# Gem-associated protein 7 (Spizellomyces): nanobody substitutions, trial by trial

Target, Gem-associated protein 7, possibly a single domain of it: MDITADLRGKLREQSLRFWLGITDRTPEASLHLYDRNVVTGKLRGTDSTAELFNIRDLKTPVGIYPEAQVRSGDVRYLTIEL

Starting nanobody, numbered sequentially along the chain: QVQLVESGGGLVQAGDSLRLSCAASGRTSSLKSMAWFRQAPGKEREFVAAIILIGGSTYYADSVRGRFTISKDNAKNTVNLRMNSLKSEDTAIYYCAADRRIVLPINYDNPEYDYWGQGTQVTVSS

The predicted pose of the binder on its target:
Amino acid sequence: MDITADLRGKLREQSLRFWLGITDRTPEASLHLYDRNVVTGKLRGTDSTAELFNIRDLKTPVGIYPEAQVRSGDVRYLTIEL
Amino acid sequence: QVQLVESGGGLVQAGDSLRLSCAASGRTSSLKSMAWFRQAPGKEREFVAAIILIGGSTYYADSVRGRFTISKDNAKNTVNLRMNSLKSEDTAIYYCAADRRIVLPINYDNPEYDYWGQGTQVTVSS
């Protein structure tokens, strides 16, 4: 399943204003990865093709990355704290 | 302190429609996400549909896209699943789930929710 195309479609059809409002707040998000790791950071947004999540201060088991891009295809699901 | 109660299940014929409802009670103002899952006999529980309560964005598993619709009823604090064109493969116990976080199912893989209902049986006979 091409989840990237589905996410992009949702963002363009119904929820663009909602998504922009969420990311403007740079909320804390947890990204649940396929290797069972959970990484956390401040969600800044996604690129125009919905292929990448832009994360500030991404905390991982091996370190903290001040600016990181996480491929949407590597993420099982993500949770956002408001 | 959130409780979820599903209703609307039953026995129907293939091709019929059915509407499930999930009523949330307790501290429901904190909920941000709700979803439907299902589990058929001998199979693992699978994601069906999700809705983000703020903004109303919806997500569907491929197996139900175009046939099922998740929606919220603002007046009654409920979330509904309208199921059209039912098939025998849709036979399952359907569970409502909810969470105080926004849960985005980026790829098909059973996302985790904090609150779960007891389930309602849907049986589709041919």

Every structure and outcome below is computed, not measured: each reported effect rests on how a structure prediction model scores the interface.

## Trial 1: Tyr59 to Asn, Arg101 to Glu

Consider Tyr59 to Asn in CDR2 together with Arg101 to Glu in CDR3. Relative to the running best, here the starting design, the affinity of this binder for the target was predicted to be lowered. Arg101 had lain against the target's Thr79 and Glu81. Glu101 still reached Thr79, now with a hydrogen bond, but it put a negative charge close to the negative Glu81. That repulsion is a likely reason for the drop. Residue 59 made only slight contacts before and after, and the binder's Glu112 lost its packing against the target's Tyr77. Neither substitution was kept.

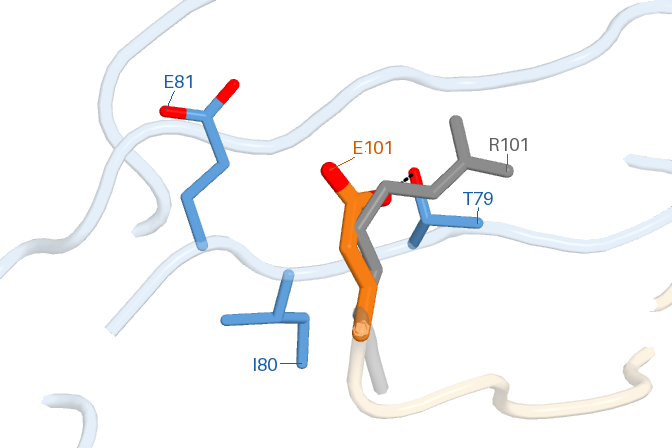
Close-up of Arg101 to Glu, with the old side chain in gray, the new one in orange and target residues Thr79, Ile80 and Glu81 in blue. These views use one predicted model apiece and draw its polar contacts as dashes; the discussion ignores those that don't recur across predictions.

## Trial 2: Thr58 to Val, Asp109 to Glu

The binder was altered by Thr58 to Val in CDR2 and Asp109 to Glu in CDR3. Its predicted grip on the target was kept about as it was, so the starting design remained the running best. Asp109 had formed a salt bridge with the target's Arg76 and rested against its Tyr34. The longer Glu109 kept the Tyr34 contact but not the salt bridge. Residue 58 had no steady contact with the target in either form. The salt bridge may therefore contribute little, although the contacts alone don't show why its loss cost nothing.

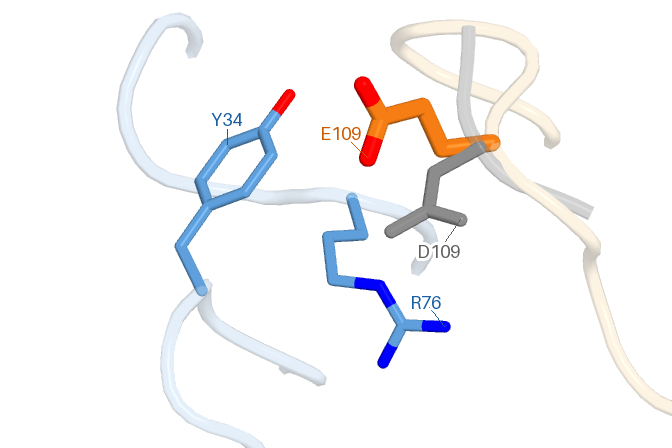
Close-up of Asp109 to Glu, with target residues Tyr34 and Arg76.

## Trial 3: Tyr59 to Trp, Tyr108 to Met

Following Tyr59 to Trp in CDR2 and Tyr108 to Met in CDR3, this binder was predicted to bind the target about as strongly as before. Tyr59 had only grazed the target's Lys10, and Trp59 only grazed Gln14. Tyr108 had made no steady contact, and Met108 came no closer than a light touch on Arg76. The binder's Ile106 gave up its contact with the target's Ser72. Larger or greasier side chains probably add little where they find so little surface to cover. The starting design stayed in place.

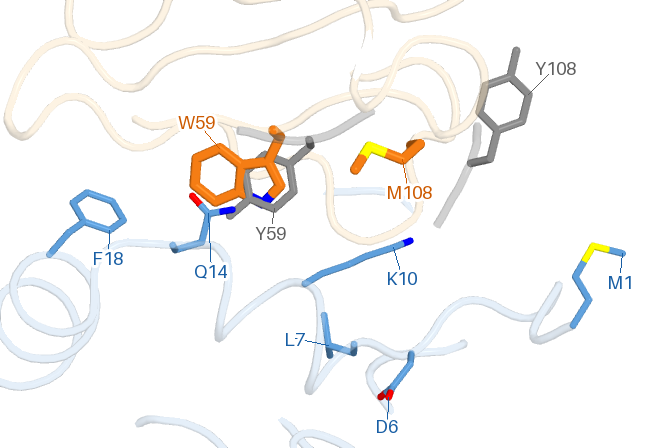
Close-up of Tyr59 to Trp and Tyr108 to Met, with target residues Met1, Asp6, Leu7, Lys10, Gln14 and Phe18.

## Trial 4: Ile54 to Gln, Pro111 to Tyr

Predicted affinity after Ile54 to Gln in CDR2 and Pro111 to Tyr in CDR3 stood far below that of the running best. Ile54 had lightly touched the target's Phe18 and Leu82, while Pro111 had packed against Tyr77. With both substitutions in place, the model could no longer position either residue with confidence. Swapping a greasy side chain for a polar one beside Phe18 and Leu82 could plausibly hurt, but so could the extra bulk at 111, and this trial can't separate them. Both were dropped.

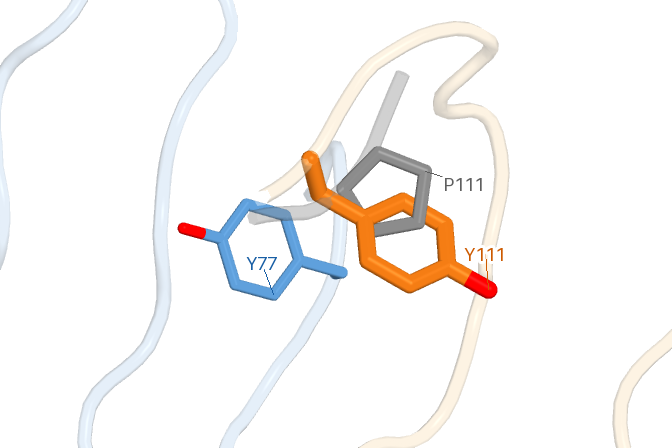
Close-up of Pro111 to Tyr, with target residue Tyr77.

## Trial 5: Asp109 to Asn, Glu112 to Asp

Consider Asp109 to Asn and Glu112 to Asp, both in CDR3. Relative to the running best, the predicted affinity of this binder for the target was neither clearly raised nor lowered. Asn109 has no charge to pair with the target's Arg76, and it lost steady contact with the target altogether. The shorter Asp112 reduced the packing on Tyr77 to a light touch, and the binder's Ile52 came away from Phe18. As with Glu109, losing the salt bridge carried no visible penalty, which suggests that this charge pair matters little. The starting design was still the one to build on.

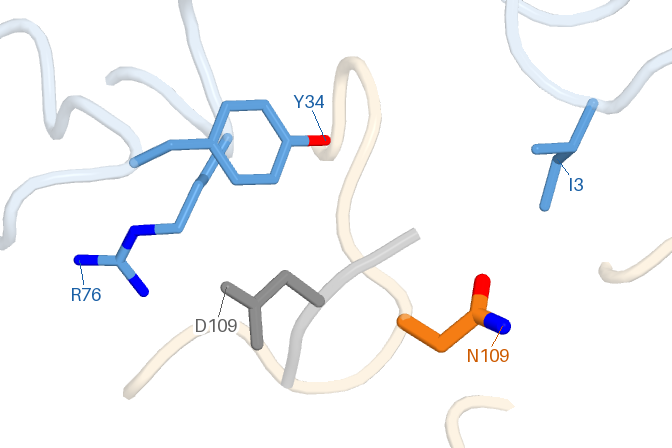
Close-up of Asp109 to Asn, with target residues Ile3, Tyr34 and Arg76.

## Trial 6: Leu104 to Ile, Pro105 to Asp

The binder was altered by Leu104 to Ile and Pro105 to Asp, neighbors in CDR3. Its predicted grip on the target was loosened. Ile104 kept everything Leu104 had: packing against the target's Trp19 and Leu78, and backbone-to-backbone hydrogen bonding with Leu78. Asp105 made only slight contacts, with Lys10, Arg76 and Tyr77. Nearby, the binder's Asp109 left Tyr34 and Glu112 traded its packing on Tyr77 for a backbone hydrogen bond. The contacts don't clearly explain the decline, since a negative charge near Lys10 and Arg76 might have been expected to help. Neither substitution was carried forward.

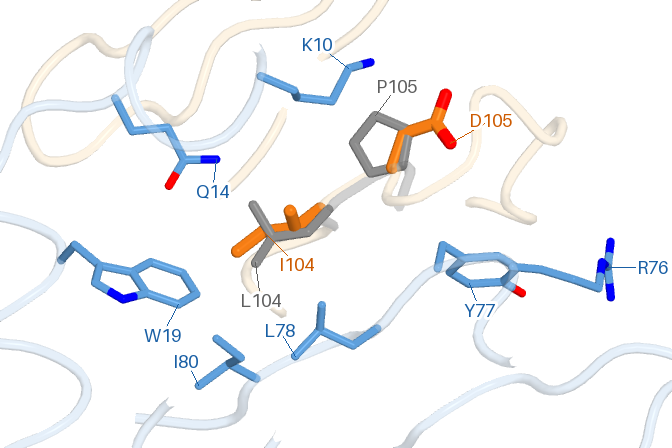
Close-up of Leu104 to Ile and Pro105 to Asp, with target residues Lys10, Gln14, Trp19, Arg76, Tyr77, Leu78 and Ile80.

## Trial 7: Asn110 to Tyr, Pro111 to Trp

Following Asn110 to Tyr and Pro111 to Trp in CDR3, this binder was predicted to bind the target more weakly. Tyr110 touched the target's Arg76 as lightly as Asn110 had, and Trp111 still packed against Tyr77. What disappeared was the contact between the binder's Glu112 and that same Tyr77. Two large aromatic side chains may have crowded this stretch without gaining new surface. The starting design held its place.

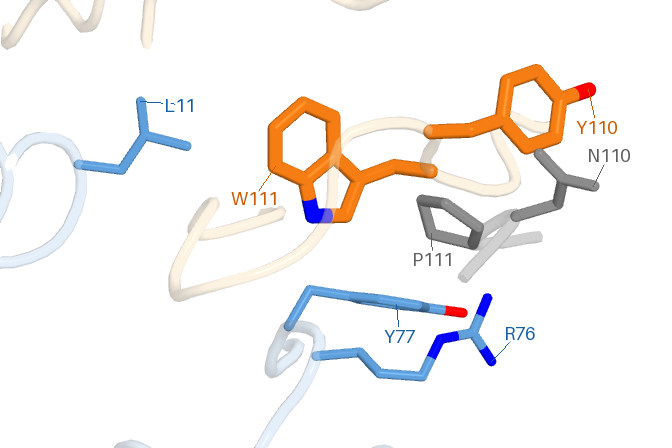
Close-up of Asn110 to Tyr and Pro111 to Trp, with target residues Leu11, Arg76 and Tyr77.

## Trial 8: Ile102 to Leu, Tyr108 to Trp

Predicted affinity after Ile102 to Leu and Tyr108 to Trp, both in CDR3, stood below that of the running best. Ile102 had packed against the target's Phe18, Ile80 and Leu82. Leu102 kept the last two, along with the backbone pairing to Ile80, but let go of Phe18. The binder's Ile52 left Phe18 as well, and Trp108 found only a slight contact with Ile3. Less greasy contact around Phe18 is a reasonable explanation, though the two substitutions were not tested apart. Neither was kept.

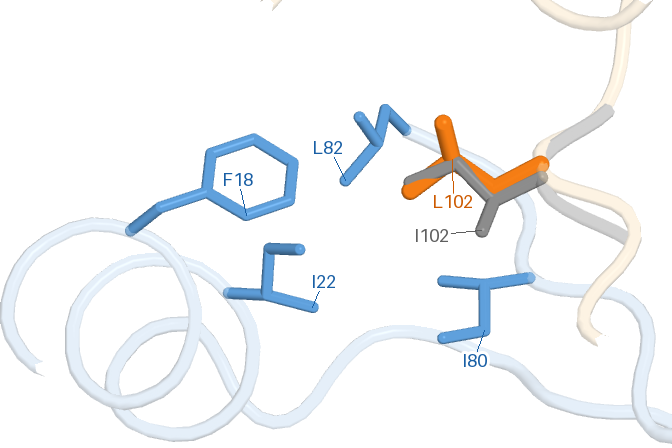
Close-up of Ile102 to Leu, with target residues Phe18, Ile22, Ile80 and Leu82.

## Trial 9: Leu104 to Ile, Asp109 to Gly

Consider Leu104 to Ile again, this time with Asp109 to Gly. Relative to the running best, the affinity of this binder for the target was predicted to be raised. Ile104 once more matched Leu104, with the same packing on the target's Trp19 and Leu78 and the same backbone pairing. Gly109 has no side chain to form the old salt bridge, but its backbone hydrogen-bonded to Arg76 instead. That replacement bond may have helped, though the gain belongs to the pair. Both substitutions were carried forward in a new running best.

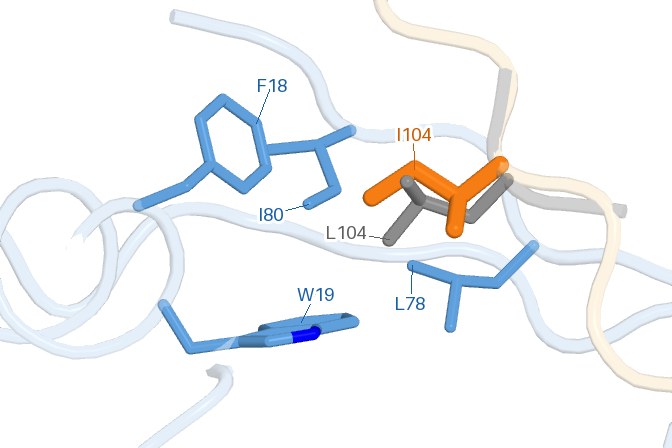
Close-up of Leu104 to Ile, with target residues Phe18, Trp19, Leu78 and Ile80.

## Trial 10: Ile102 to Leu, Tyr108 to Asp

The binder was altered by Ile102 to Leu, now in the new background, and Tyr108 to Asp. Its predicted grip on the target was tightened. In this background Ile102 had packed against the target's Ile80 and Leu82. Leu102 covered those two plus Phe18 and Ile22, and kept its backbone pairing with Ile80. Asp108 gained a backbone hydrogen bond to Tyr34, while Gly109 lost its own to Arg76. The wider greasy contact of Leu102 probably contributed, but Asp108 can't be ruled out. Both became part of the running best.

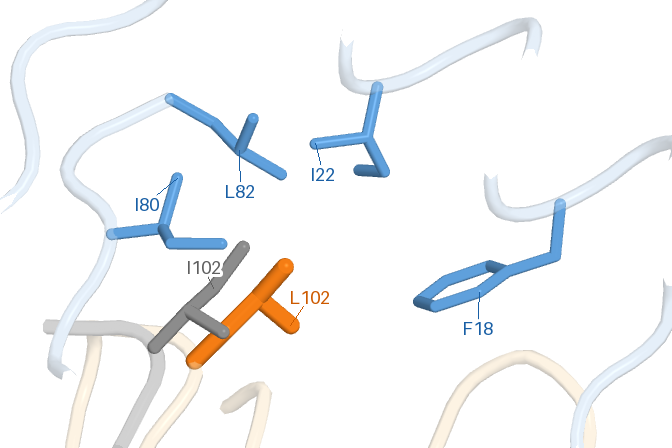
Close-up of Ile102 to Leu, with target residues Phe18, Ile22, Ile80 and Leu82.

## Trial 11: Pro105 to Trp, Pro111 to Trp

Following Pro105 to Trp and Pro111 to Trp in CDR3, this binder was predicted to bind the target far more weakly. Trp105 made many new contacts, packing among the target's Ala50, Phe53, Ser72, Val75 and Leu78 and adding hydrogen bonds. But the whole binding pose shifted: the binder's Ile106 lost Ser72 and Val75, Lys32 lost Leu82, and residue 111 exchanged Tyr77 for a light touch on Arg76. The bulky Trp105 probably took space that Ile106 had been using. The running best was unchanged.

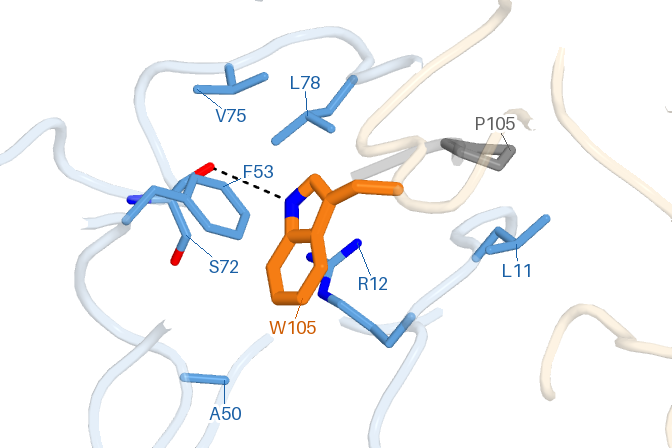
Close-up of Pro105 to Trp, with target residues Leu11, Arg12, Ala50, Phe53, Ser72, Val75 and Leu78.

## Trial 12: Ser57 to Phe, Ile106 to Phe

Predicted affinity after Ser57 to Phe in CDR2 and Ile106 to Phe in CDR3 stood above that of the running best. Ser57 had only brushed the target's Gln14, whereas Phe57 packed against Phe18. Phe106 kept Phe53, Ser72, Val75 and the backbone pairing with Arg76. It gave up Tyr77 and Leu78 but added a backbone hydrogen bond to Tyr34. A new aromatic contact on Phe18 is a plausible source of the gain, though the pair was tested together. Both substitutions were carried forward.

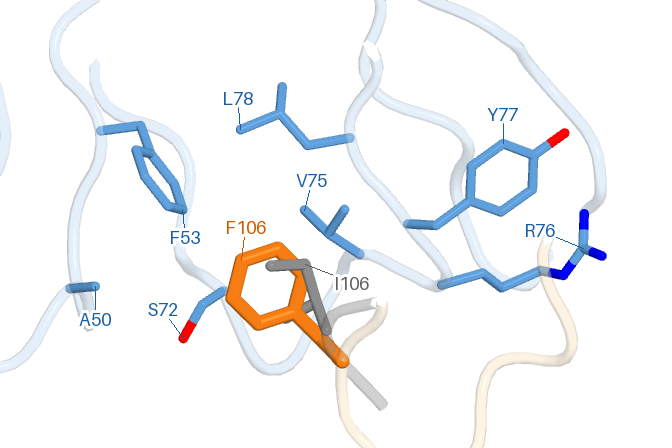
Close-up of Ile106 to Phe, with target residues Ala50, Phe53, Ser72, Val75, Arg76, Tyr77 and Leu78.

## Trial 13: Gly55 to Val, Glu112 to Asp

Consider Gly55 to Val in CDR2 with Glu112 to Asp in CDR3. Relative to the running best, the predicted affinity of this binder for the target was neither clearly raised nor lowered. Val55 gained packing on the target's Phe18, but the binder's Ile52 lost its own contact there. Glu112 had formed a salt bridge with Arg36 and packed against Tyr77; the shorter Asp112 kept only a faint contact with Tyr77. The exchange at Phe18 may simply have balanced out. Neither substitution was adopted.

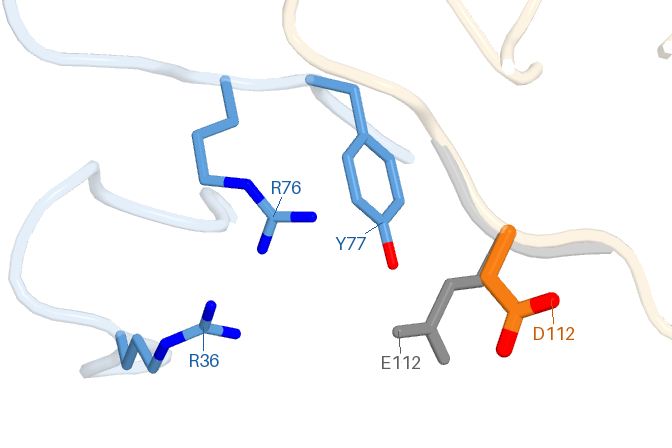
Close-up of Glu112 to Asp, with target residues Arg36, Arg76 and Tyr77.

## Trial 14: Phe106 to Ile, Asn110 to Asp

The binder was altered by Phe106 to Ile, restoring the original residue, and Asn110 to Asp. Its predicted grip on the target was kept about as it was. Ile106 regained the target's Tyr77 and Leu78, added Trp19, and lost the backbone hydrogen bond to Tyr34. Asp110 kept the backbone hydrogen bond to Arg76 that Asn110 had made. Both greasy side chains appear to suit this pocket. The running best kept Phe106 and Asn110.

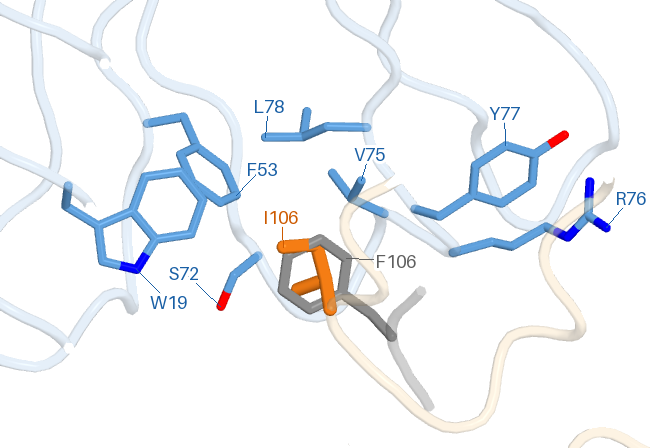
Close-up of Phe106 to Ile, with target residues Trp19, Phe53, Ser72, Val75, Arg76, Tyr77 and Leu78.

## Trial 15: Pro105 to Arg, Asn110 to Asp

Following Pro105 to Arg and Asn110 to Asp, this binder was predicted to bind the target about as strongly as before. Arg105 touched the target's Arg76 and Tyr77 as lightly as Pro105 had. Asp110 lost its backbone hydrogen bond to Arg76, and that of Gly109 moved from Arg76 to Tyr34. Position 105 made so little contact either way that a small effect is unsurprising. The running best stood.

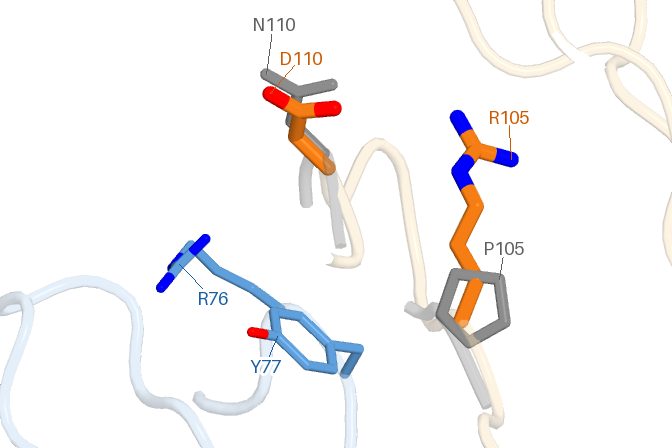
Close-up of Pro105 to Arg and Asn110 to Asp, with target residues Arg76 and Tyr77.

## Trial 16: Asn110 to Asp, Glu112 to Asp

Predicted affinity after Asn110 to Asp and Glu112 to Asp stood about level with that of the running best. Asp110 kept the backbone hydrogen bond to the target's Arg76, which doesn't depend on the side chain. Asp112 again lost the salt bridge with Arg36 and most of its contact with Tyr77, probably because it is shorter. Neither substitution was taken up.

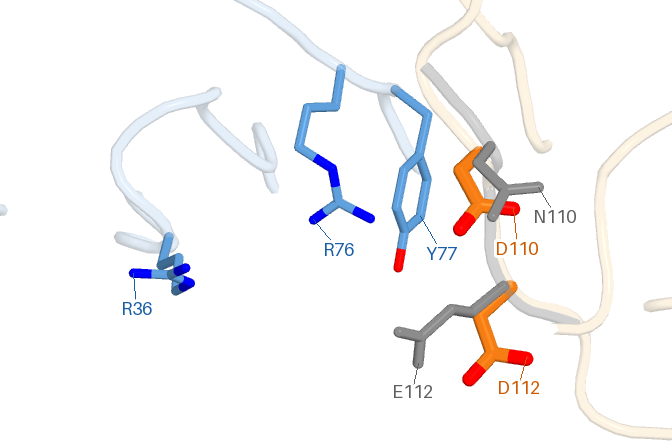
Close-up of Asn110 to Asp and Glu112 to Asp, with target residues Arg36, Arg76 and Tyr77.

## The overall best design

The best design was the one from trial 12, predicted to bind far more strongly than the start. It carries Ser57 to Phe, Ile102 to Leu, Leu104 to Ile, Ile106 to Phe, Tyr108 to Asp and Asp109 to Gly.

Final nanobody: QVQLVESGGGLVQAGDSLRLSCAASGRTSSLKSMAWFRQAPGKEREFVAAIILIGGFTYYADSVRGRFTISKDNAKNTVNLRMNSLKSEDTAIYYCAADRRLVIPFNDGNPEYDYWGQGTQVTVSS

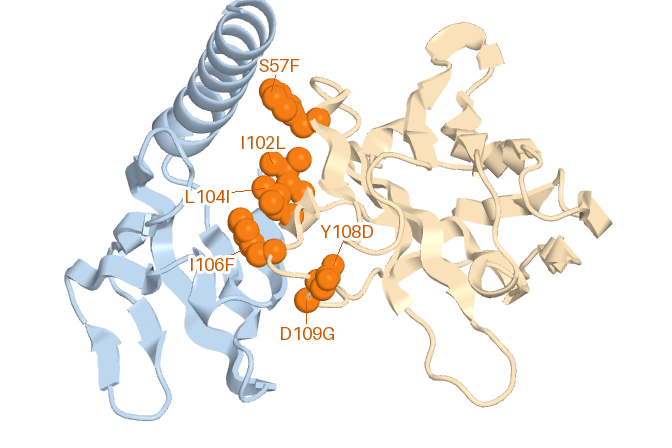
The whole final complex, with the target in pale blue, the binder in pale orange and the side chains that differ from the start shown as orange spheres.

## What this target wants from a binder

The predictions favor a greasy CDR3 strand whose backbone pairs with the target's Arg76, Leu78 and Ile80. Position 102 wants an aliphatic side chain reaching Ile80, Leu82 and, ideally, Phe18 and Ile22; leucine appeared in one weaker pair and one stronger one, so its value depends on partner and background. Position 104 suits leucine or isoleucine against Trp19 and Leu78. Position 106 accepts isoleucine or phenylalanine near Phe53 and Val75.

In CDR2, an aromatic residue at 57 looks useful against Phe18, though it was tested only alongside Phe106. Keeping 54 greasy is the cautious choice, since glutamine there was part of a sharp loss.

Charge matters less evenly. A negative residue at 101, close to Glu81, is best avoided. At 109 the salt bridge with Arg76 seems dispensable: glutamate and asparagine came out level, and glycine was part of an improved pair. The salt bridge from 112 to Arg36 also looks optional, as aspartate there never changed the outcome clearly.

Finally, be wary of bulk around 105 and 111. Tryptophan at 105 came with a shifted pose, and every large aromatic tried at 111 sat in a weaker design, though never alone. Proline is the safer choice at 111. The broader lesson is that new contacts help only if the strand beside them keeps its place.